The binder, a nanobody, covers a patch of surface on Electron transfer DM13 from Pseudomonadota that is formed mainly by loops and is rich in phenylalanine, proline and glycine. All structures and binding effects described here are computed rather than measured, and may be mistaken.

Target sequence: MLEEKAQSALFTAELTRGLKGSDFLHWGEGTISVSTTEIVHEGKLAPGPDYMVYLTNEFVEDEAEFEVIKDQARLIGPVKTFGGFLLSVPEGVDVNAHTTVVVWCESFGEFITAAKYR

Starting nanobody sequence: QVQLQESGGGLVQAGGSLRLSCTTSGFTSGIYMMSWFRQAPGEEREFVGAILVENGGTDYADSVKGRFTISRDNAKNTFYLQMNSLKTEDTAVYYCAALVLVNEDTDEYEQYWGQGTQVTVSS

Co-folded model of the target and the binder:
């Protein structure tokens, strides 16, 4: 299912552990695939509570950078699985209007990972 | 029933030290990560530090790096927060929180919280 959905994506990007905000508690690995209807992750995320996925218009690499633009980020949905996820793109969100997928820990205000897909 | 209980809080003068304990019970699955958080009156709860149980790796908020240390005593299922060179800004209720794998098939985790212990640093 995830592999098949990922193959029909408009854009792909790689999550890597080399971001400014990455550490042993905050990281992602693998492929993000973006279509008009779904965002698919194949790989791993550092386990943690209360993760939310956002789309942003600028690439961000840490907590401070994301907080500057968070007011304008588009919320996609929550993530509770850390070995891959599939989220529906909400009605009214245009993936072509954004560049970056960000994973954020909402309760604690912590940057987890990000990837620029266009 | 899983439980986390903090202890060791109290009143201490600036520059002093205090050790908090977080005692765990009722966990049938292993704890993946133990974290410490704190909340001062009128402020949001903030991350203090964490330890990964498997390998002992730790990380800390910048505001406490070099002053606070997280450790574990496996024999007692107890985690510690050693707080040195305390400042009045460290005054808060301190909480421990355990992140536990609850469904291996879906790689799903859940976080459990303690009740908190008060630390007051006087000038």
């Amino acid at each position: 299912m995830l592999e098949e959905k990922a193959q029909s994506a408009l854009f792909t990007a790689e999550l890597t552990r080399g971001l400014k905000g990455s550490d042993f508690l905050h990281w992602g690995e693998g492929t993000i695939s973006v279509s008009t209807t779904e965002i698919v992750h194949e790989g791993k995320l550092a386990p943690g509570p209360d993760y939310m996925v956002y789309l942003t218009n600028e690439f961000v690499e840490d907590e401070a950078e994301f907080e500057v633009i968070k007011d304008q980020a588009r919320l996609i949905g929550p993530v509770k699985t850390f070995g891959g996820f599939l989220l529906s793109v909400p009605e009214g969100v245009d993936v072509n209007a954004h560049t970056t997928v960000v994973v954020w820990c909402e309760s604690f205000g912590e940057f987890i990972t990000a990837a620029k897909y266009r | 029933q899983v439980q986390l209980q903090e202890s060791g809080g109290g009143l201490v003068q600036a520059g002093g030290s205090l050790r908090l304990s977080c005692t765990t019970s009722g966990f049938t699955s292993g704890i993946y990560m133990m974290s410490w958080f704190r909340q001062a009156p009128g402020e949001e709860r903030e991350f203090v530090g964490a330890i990964l149980v498997e390998n002992g790796g730790t990380d800390y908020a910048d505001s406490v790096k070099g002053r606070f240390t997280i450790s574990r005593d496996n024999a007692k299922n107890t985690f510690y927060l050693q707080m040195n060179s305390l400042k009045t800004e460290d005054t808060a209720v301190y909480y421990c929180a355990a992140l536990v794998l609850v469904n291996e098939d879906t790689d799903e985790y859940e976080q459990y919280w303690g009740q908190g212990t008060q630390v007051t640093v006087s000038s």

Residues are numbered sequentially along each chain, without an antibody numbering scheme. Each trial modifies the reference, meaning the best design so far, and is compared with it.

## Trial 1: L99→T

Binder L99, in CDR3, rests against target P47 and G48. L99→T is expected to lower affinity for the target. No reliable bound arrangement emerges, but the shorter, more polar threonine probably covers this proline-glycine segment less well. The starting design remains the reference.

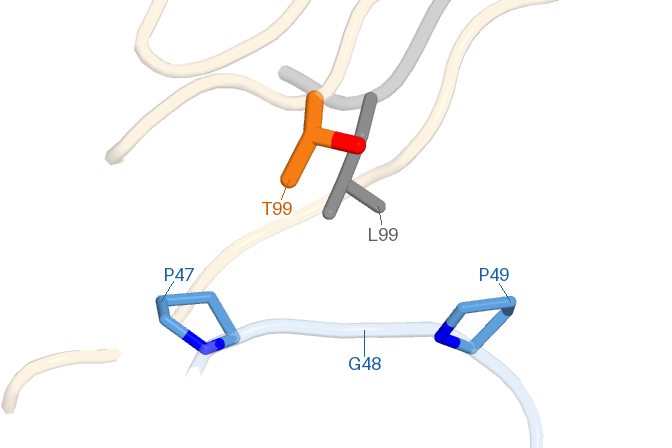
L99→T beside target P47, G48 and P49, with the old side chain in gray, the new one in orange and target residues in blue. Dashes in these pictures mark polar contacts in a single prediction; the text follows the consensus of the predictions, so the two can differ.

## Trial 2: Y32→N and Y109→P

Two binder tyrosines change: Y32 in CDR1, which touches target P47, and Y109 in CDR3, which touches P47 and F82. Together, Y32→N and Y109→P are a predicted loss for binding. The variant cannot be placed with confidence and is dropped. Removing both rings from P47 may be responsible, as may a proline constraining CDR3, but the effects cannot be separated.

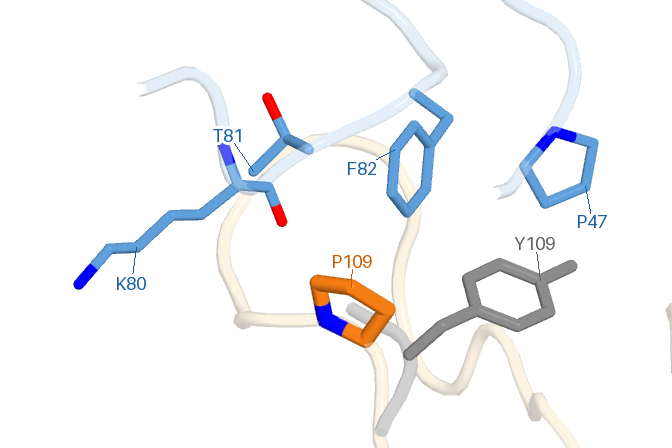
Y109→P beside target P47, K80, T81 and F82.

## Trial 3: Y32→T and E108→S

Binder Y32 lies against target P47, whereas binder E108 in CDR3 only grazes target K80. If we introduce Y32→T and E108→S, the prediction is looser binding. The new contacts are uncertain. The tyrosine has more packing to lose, although neither change is tested alone, and neither is kept.

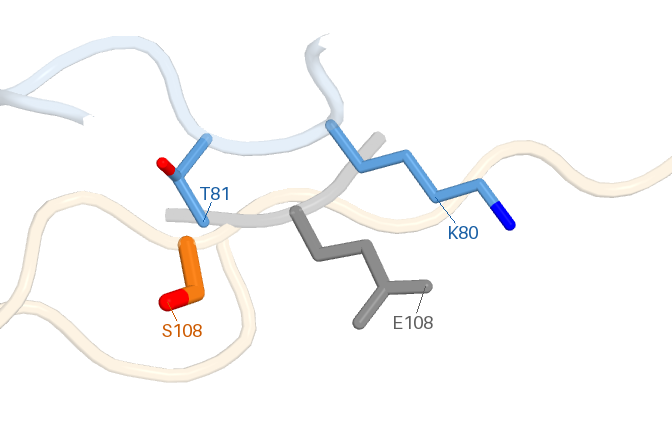
E108→S beside target K80 and T81.

## Trial 4: Y109→W

Binder Y109 contacts target P47 and F82. According to the prediction, the Y109→W variant binds the target better than the reference. Tryptophan keeps both partners, and nearby binder D107 gains contact with target T81 and a hydrogen bond to the F82 backbone. The larger ring plausibly fits the proline and phenylalanine more fully and helps settle CDR3 against the target. Y109→W is carried forward.

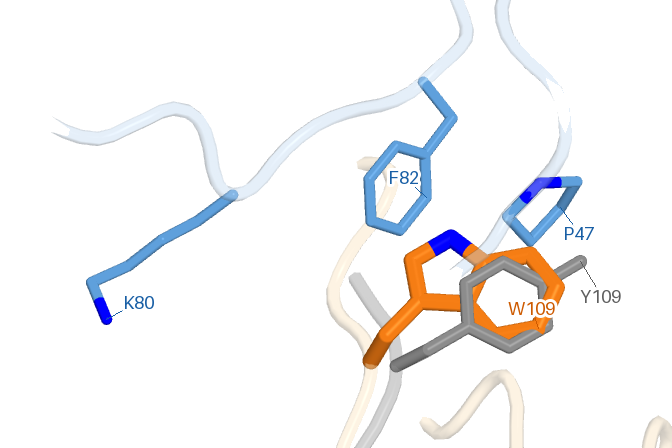
Y109→W beside target P47, K80 and F82.

## Trial 5: D107→L

In the reference, binder D107 in CDR3 touches target T81 and F82 and hydrogen-bonds to the backbone of F82 and G83. In silico, D107→L should lower affinity sharply. No dependable complex is obtained. Leucine is close to aspartate in size, but its side chain cannot accept hydrogen bonds, which suggests that polar bonding matters here. D107 stays.

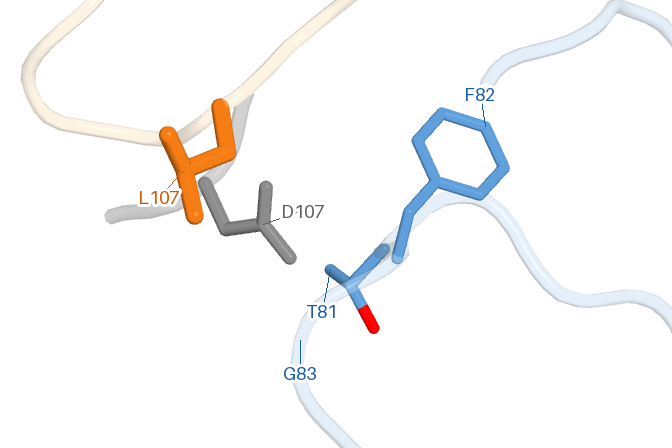
D107→L beside target T81, F82 and G83.

## Trial 6: A50→V

Binder A50, in CDR2, makes no consistent contact with the target. A50→V is expected to raise affinity. Valine reaches target F108, and its additional methyl groups probably fill space beside the aromatic ring that alanine leaves open. The reference now carries A50→V and Y109→W.

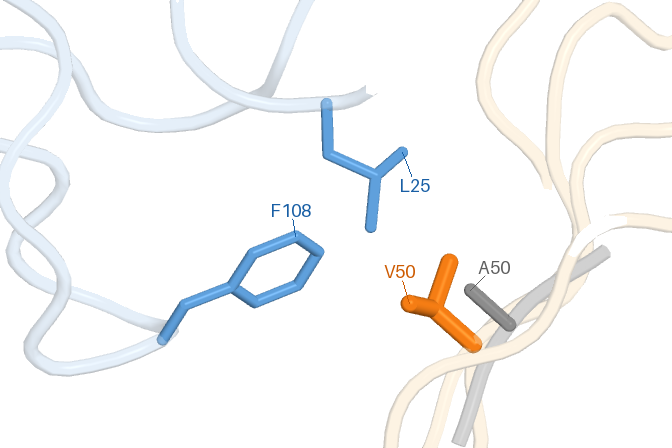
A50→V beside target L25 and F108.

## Trial 7: M33→L and D107→M

Binder M33 in CDR1 leans on target F108, while binder D107 touches target T81 and bonds to the F82 and G83 backbone. Combining M33→L with D107→M is a large predicted loss for binding. The bound geometry is unresolved. Methionine cannot reproduce the aspartate's hydrogen bonds, a likely cause, although the share due to M33→L is unknown. Both changes are discarded.

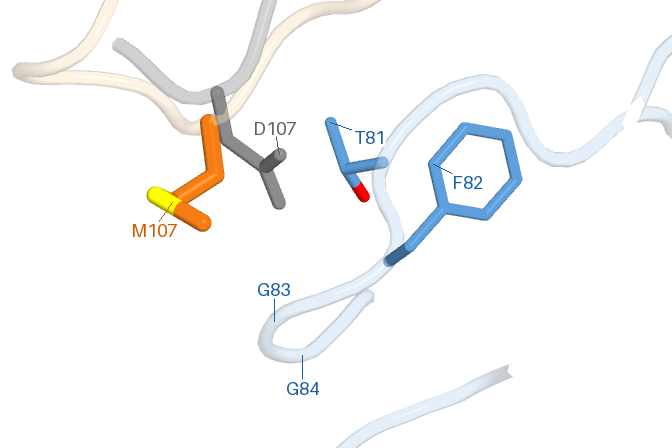
D107→M beside target T81, F82, G83 and G84.

## Trial 8: D107→Y and W109→V

Binder D107 holds the target backbone at F82 and G83, and binder W109 spans target P47 and F82. If we introduce D107→Y and W109→V, much looser binding is expected. Y107 now meets target K44 and F82 without the backbone hydrogen bonds, and V109 retains only F82. Binder T106 gains a backbone-to-backbone hydrogen bond with F82, which apparently cannot offset the lost polar bonds and P47 contact. The reference is unchanged.

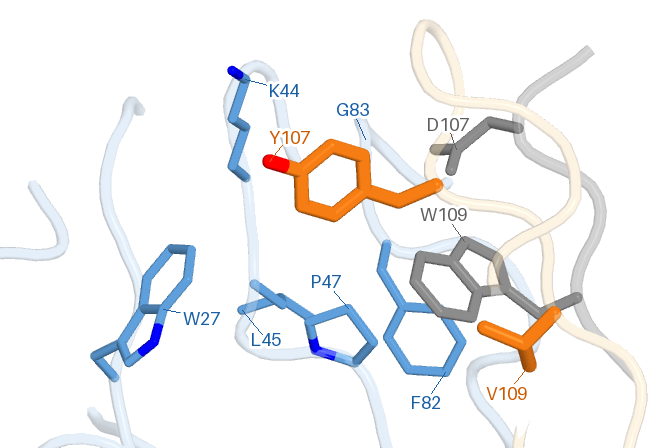
D107→Y and W109→V, with the old binder laid onto the new pose, beside target W27, K44, L45, P47, F82 and G83.

## Trial 9: L52→P

Binder L52, in CDR2, sits against target F24 and L25. According to the prediction, the L52→P variant binds worse than the reference. Proline touches the same residues, so the contacts do not explain the result. Its restricted backbone or shorter reach may suit this position less well. L52 is retained.

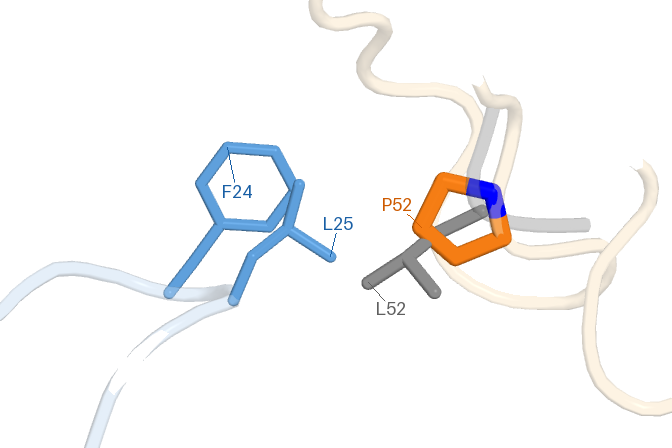
L52→P beside target F24 and L25.

## Trial 10: D107→G

This change removes the binder side chain that touches target T81 and bonds to the F82 and G83 backbone. In silico, D107→G should greatly lower affinity. Glycine only brushes target K80, T81 and F82. Target K80 gains a backbone-to-backbone hydrogen bond with binder W109 and a salt bridge with binder E110, and binder D59 no longer lies near the like charge of target E110. However, binder M33 and V50 both lose target F108. The nanobody appears to shift without its aspartate, at a cost the new bonds do not repay. The change is not kept.

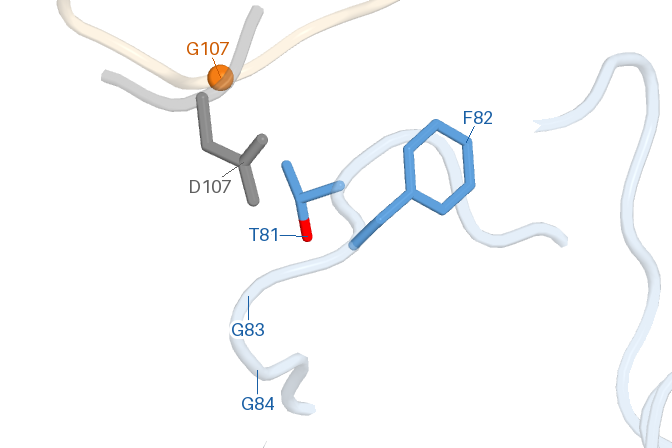
D107→G beside target T81, F82, G83 and G84.

## Trial 11: V50→S and L52→G

In CDR2, V50 contacts target F108, and L52 contacts target F24 and L25. V50→S with L52→G in the binder is expected to lower affinity markedly. The variant has no well-defined position on the target and is set aside. The two changes strip away nonpolar surface, probably leaving these hydrophobic target residues poorly covered, but their separate costs are unknown.

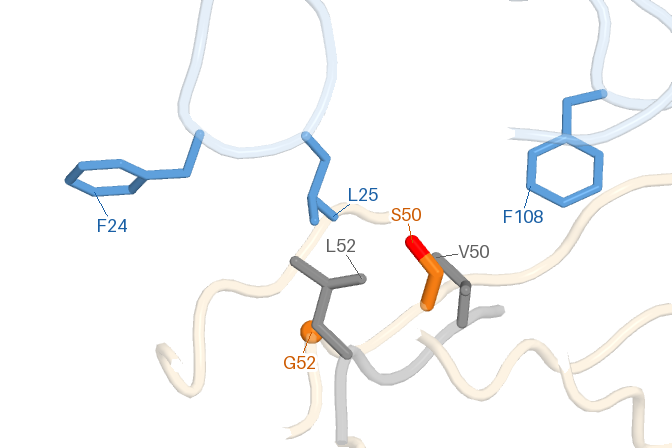
V50→S and L52→G beside target F24, L25 and F108.

## Trial 12: D107→Q

A longer, neutral amide replaces the binder carboxylate that lies by target T81 and bonds to the F82 and G83 backbone. D107→Q is a computed loss for binding. Glutamine makes only marginal contact with T81, the hydrogen bonds disappear, and binder D59 loses target L25. Polarity alone thus seems insufficient, and the length or charge of aspartate probably matters too. The reference stands.

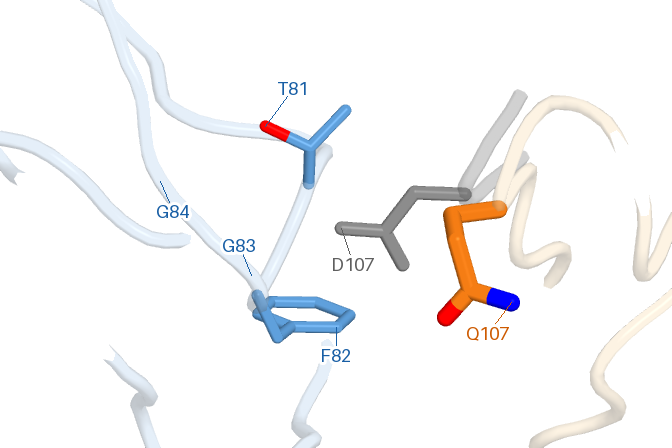
D107→Q beside target T81, F82, G83 and G84.

## Trial 13: M34→V and Q111→N

Binder M34 in CDR1 has no persistent target contact, and binder Q111 in CDR3 rests on target P49. If we introduce M34→V and Q111→N, the prediction is tighter binding. V34 likewise makes no steady contact and N111 only skims P49, but binder S35 now meets target F108. A small adjustment around position 34 could account for this, although the contacts give no clear explanation and neither change can be credited alone. Both enter the reference.

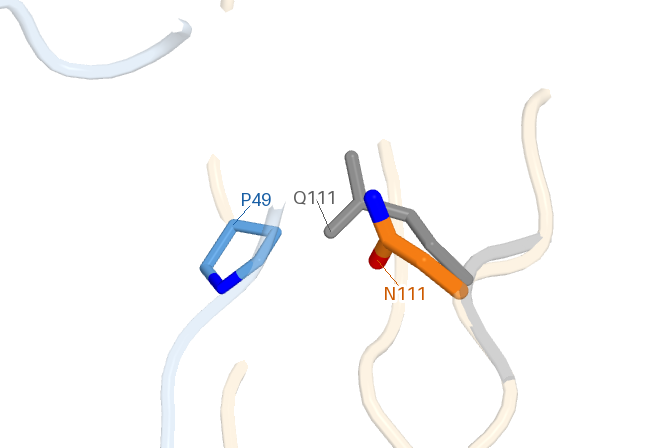
Q111→N beside target P49.

## Trial 14: V50→A and W109→R

Binder V50 touches target F108, and binder W109 lies against target P47 and F82. According to the prediction, the variant with V50→A and W109→R binds far worse than the reference. Its contacts cannot be assigned reliably. Alanine reverses an earlier favorable change, while arginine puts a flexible, charged group where an aromatic ring meets nonpolar partners. Both may contribute, and neither is adopted.

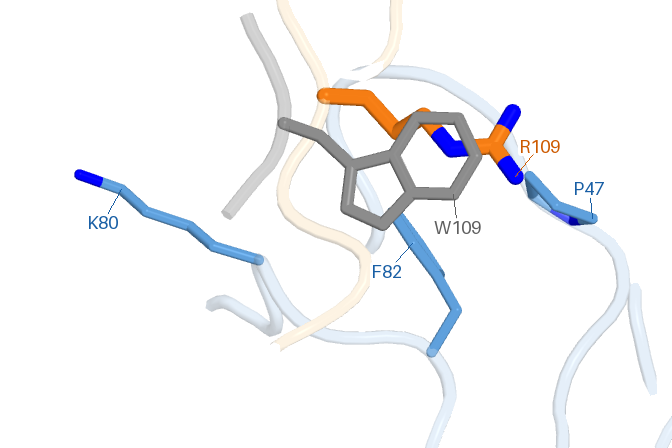
W109→R beside target P47, K80 and F82.

## Trial 15: D107→M

Binder D107 contacts target T81 and F82 and bonds to the F82 and G83 backbone. In silico, D107→M alone should lower affinity substantially. Methionine scarcely reaches target K80 and T81 and forms neither hydrogen bond, although binder N111 settles onto target P49. The lost bonds are the likely cause, and this change could be enough to explain trial 7. Aspartate is retained.

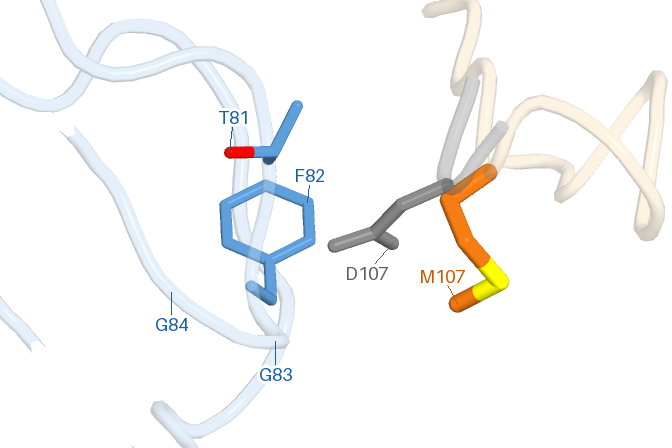
D107→M beside target T81, F82, G83 and G84.

## Trial 16: Y32→S

Binder Y32 lies against target P47. Y32→S is expected to lower affinity for the target severely. Serine makes no lasting target contact, presumably because it is too short to replace a ring against proline. This single change supports the idea that losing Y32 contributes to the outcomes of trials 2 and 3. The tyrosine stays.

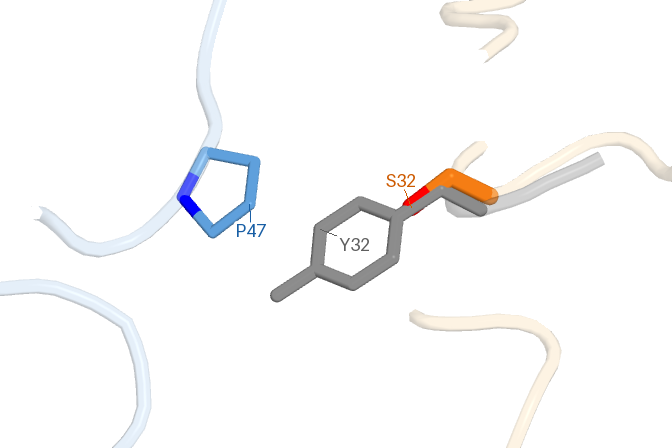
Y32→S beside target P47.

## The final design and what the target favors

The best design is the reference from trial 13, carrying M34→V, A50→V, Y109→W and Q111→N. It is predicted to bind far better than the starting nanobody, and its interface is modelled with confidence.

Final nanobody sequence: QVQLQESGGGLVQAGGSLRLSCTTSGFTSGIYMVSWFRQAPGEEREFVGVILVENGGTDYADSVKGRFTISRDNAKNTFYLQMNSLKTEDTAVYYCAALVLVNEDTDEWENYWGQGTQVTVSS

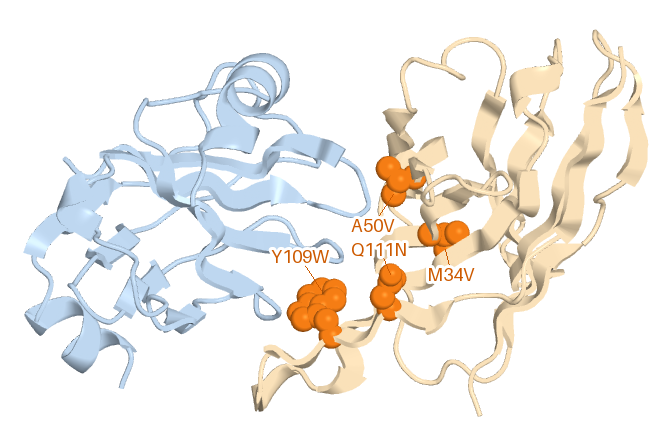
The whole final complex, with the target in pale blue, the binder in pale orange and side chains that differ from the start as orange spheres.

The predictions favor a largely nonpolar interface with a precise polar anchor. That anchor is binder D107, whose short carboxylate side chain suits the target backbone at F82 and G83. Leucine, methionine and glycine there each carry a large predicted cost, and even glutamine is unfavorable.

Around target P47, the predictions favor aromatic and bulky nonpolar binder residues: tyrosine at 32, leucine at 99, and tryptophan over tyrosine at 109, where the ring also meets target F82. Target F108 is surrounded by binder M33, S35, V50 and the framework residues F37 and F47, with valine preferred to alanine at 50. Binder L52 covers target F24 and L25, while binder V34 and N111 are supported only as a pair.

The predictions argue against replacing D107, putting small polar residues at 32 or 99, placing proline at 52, or trimming 50 and 52 together. Every variant lacking an aromatic ring at 109 also fares worse in the models, though always alongside a second change.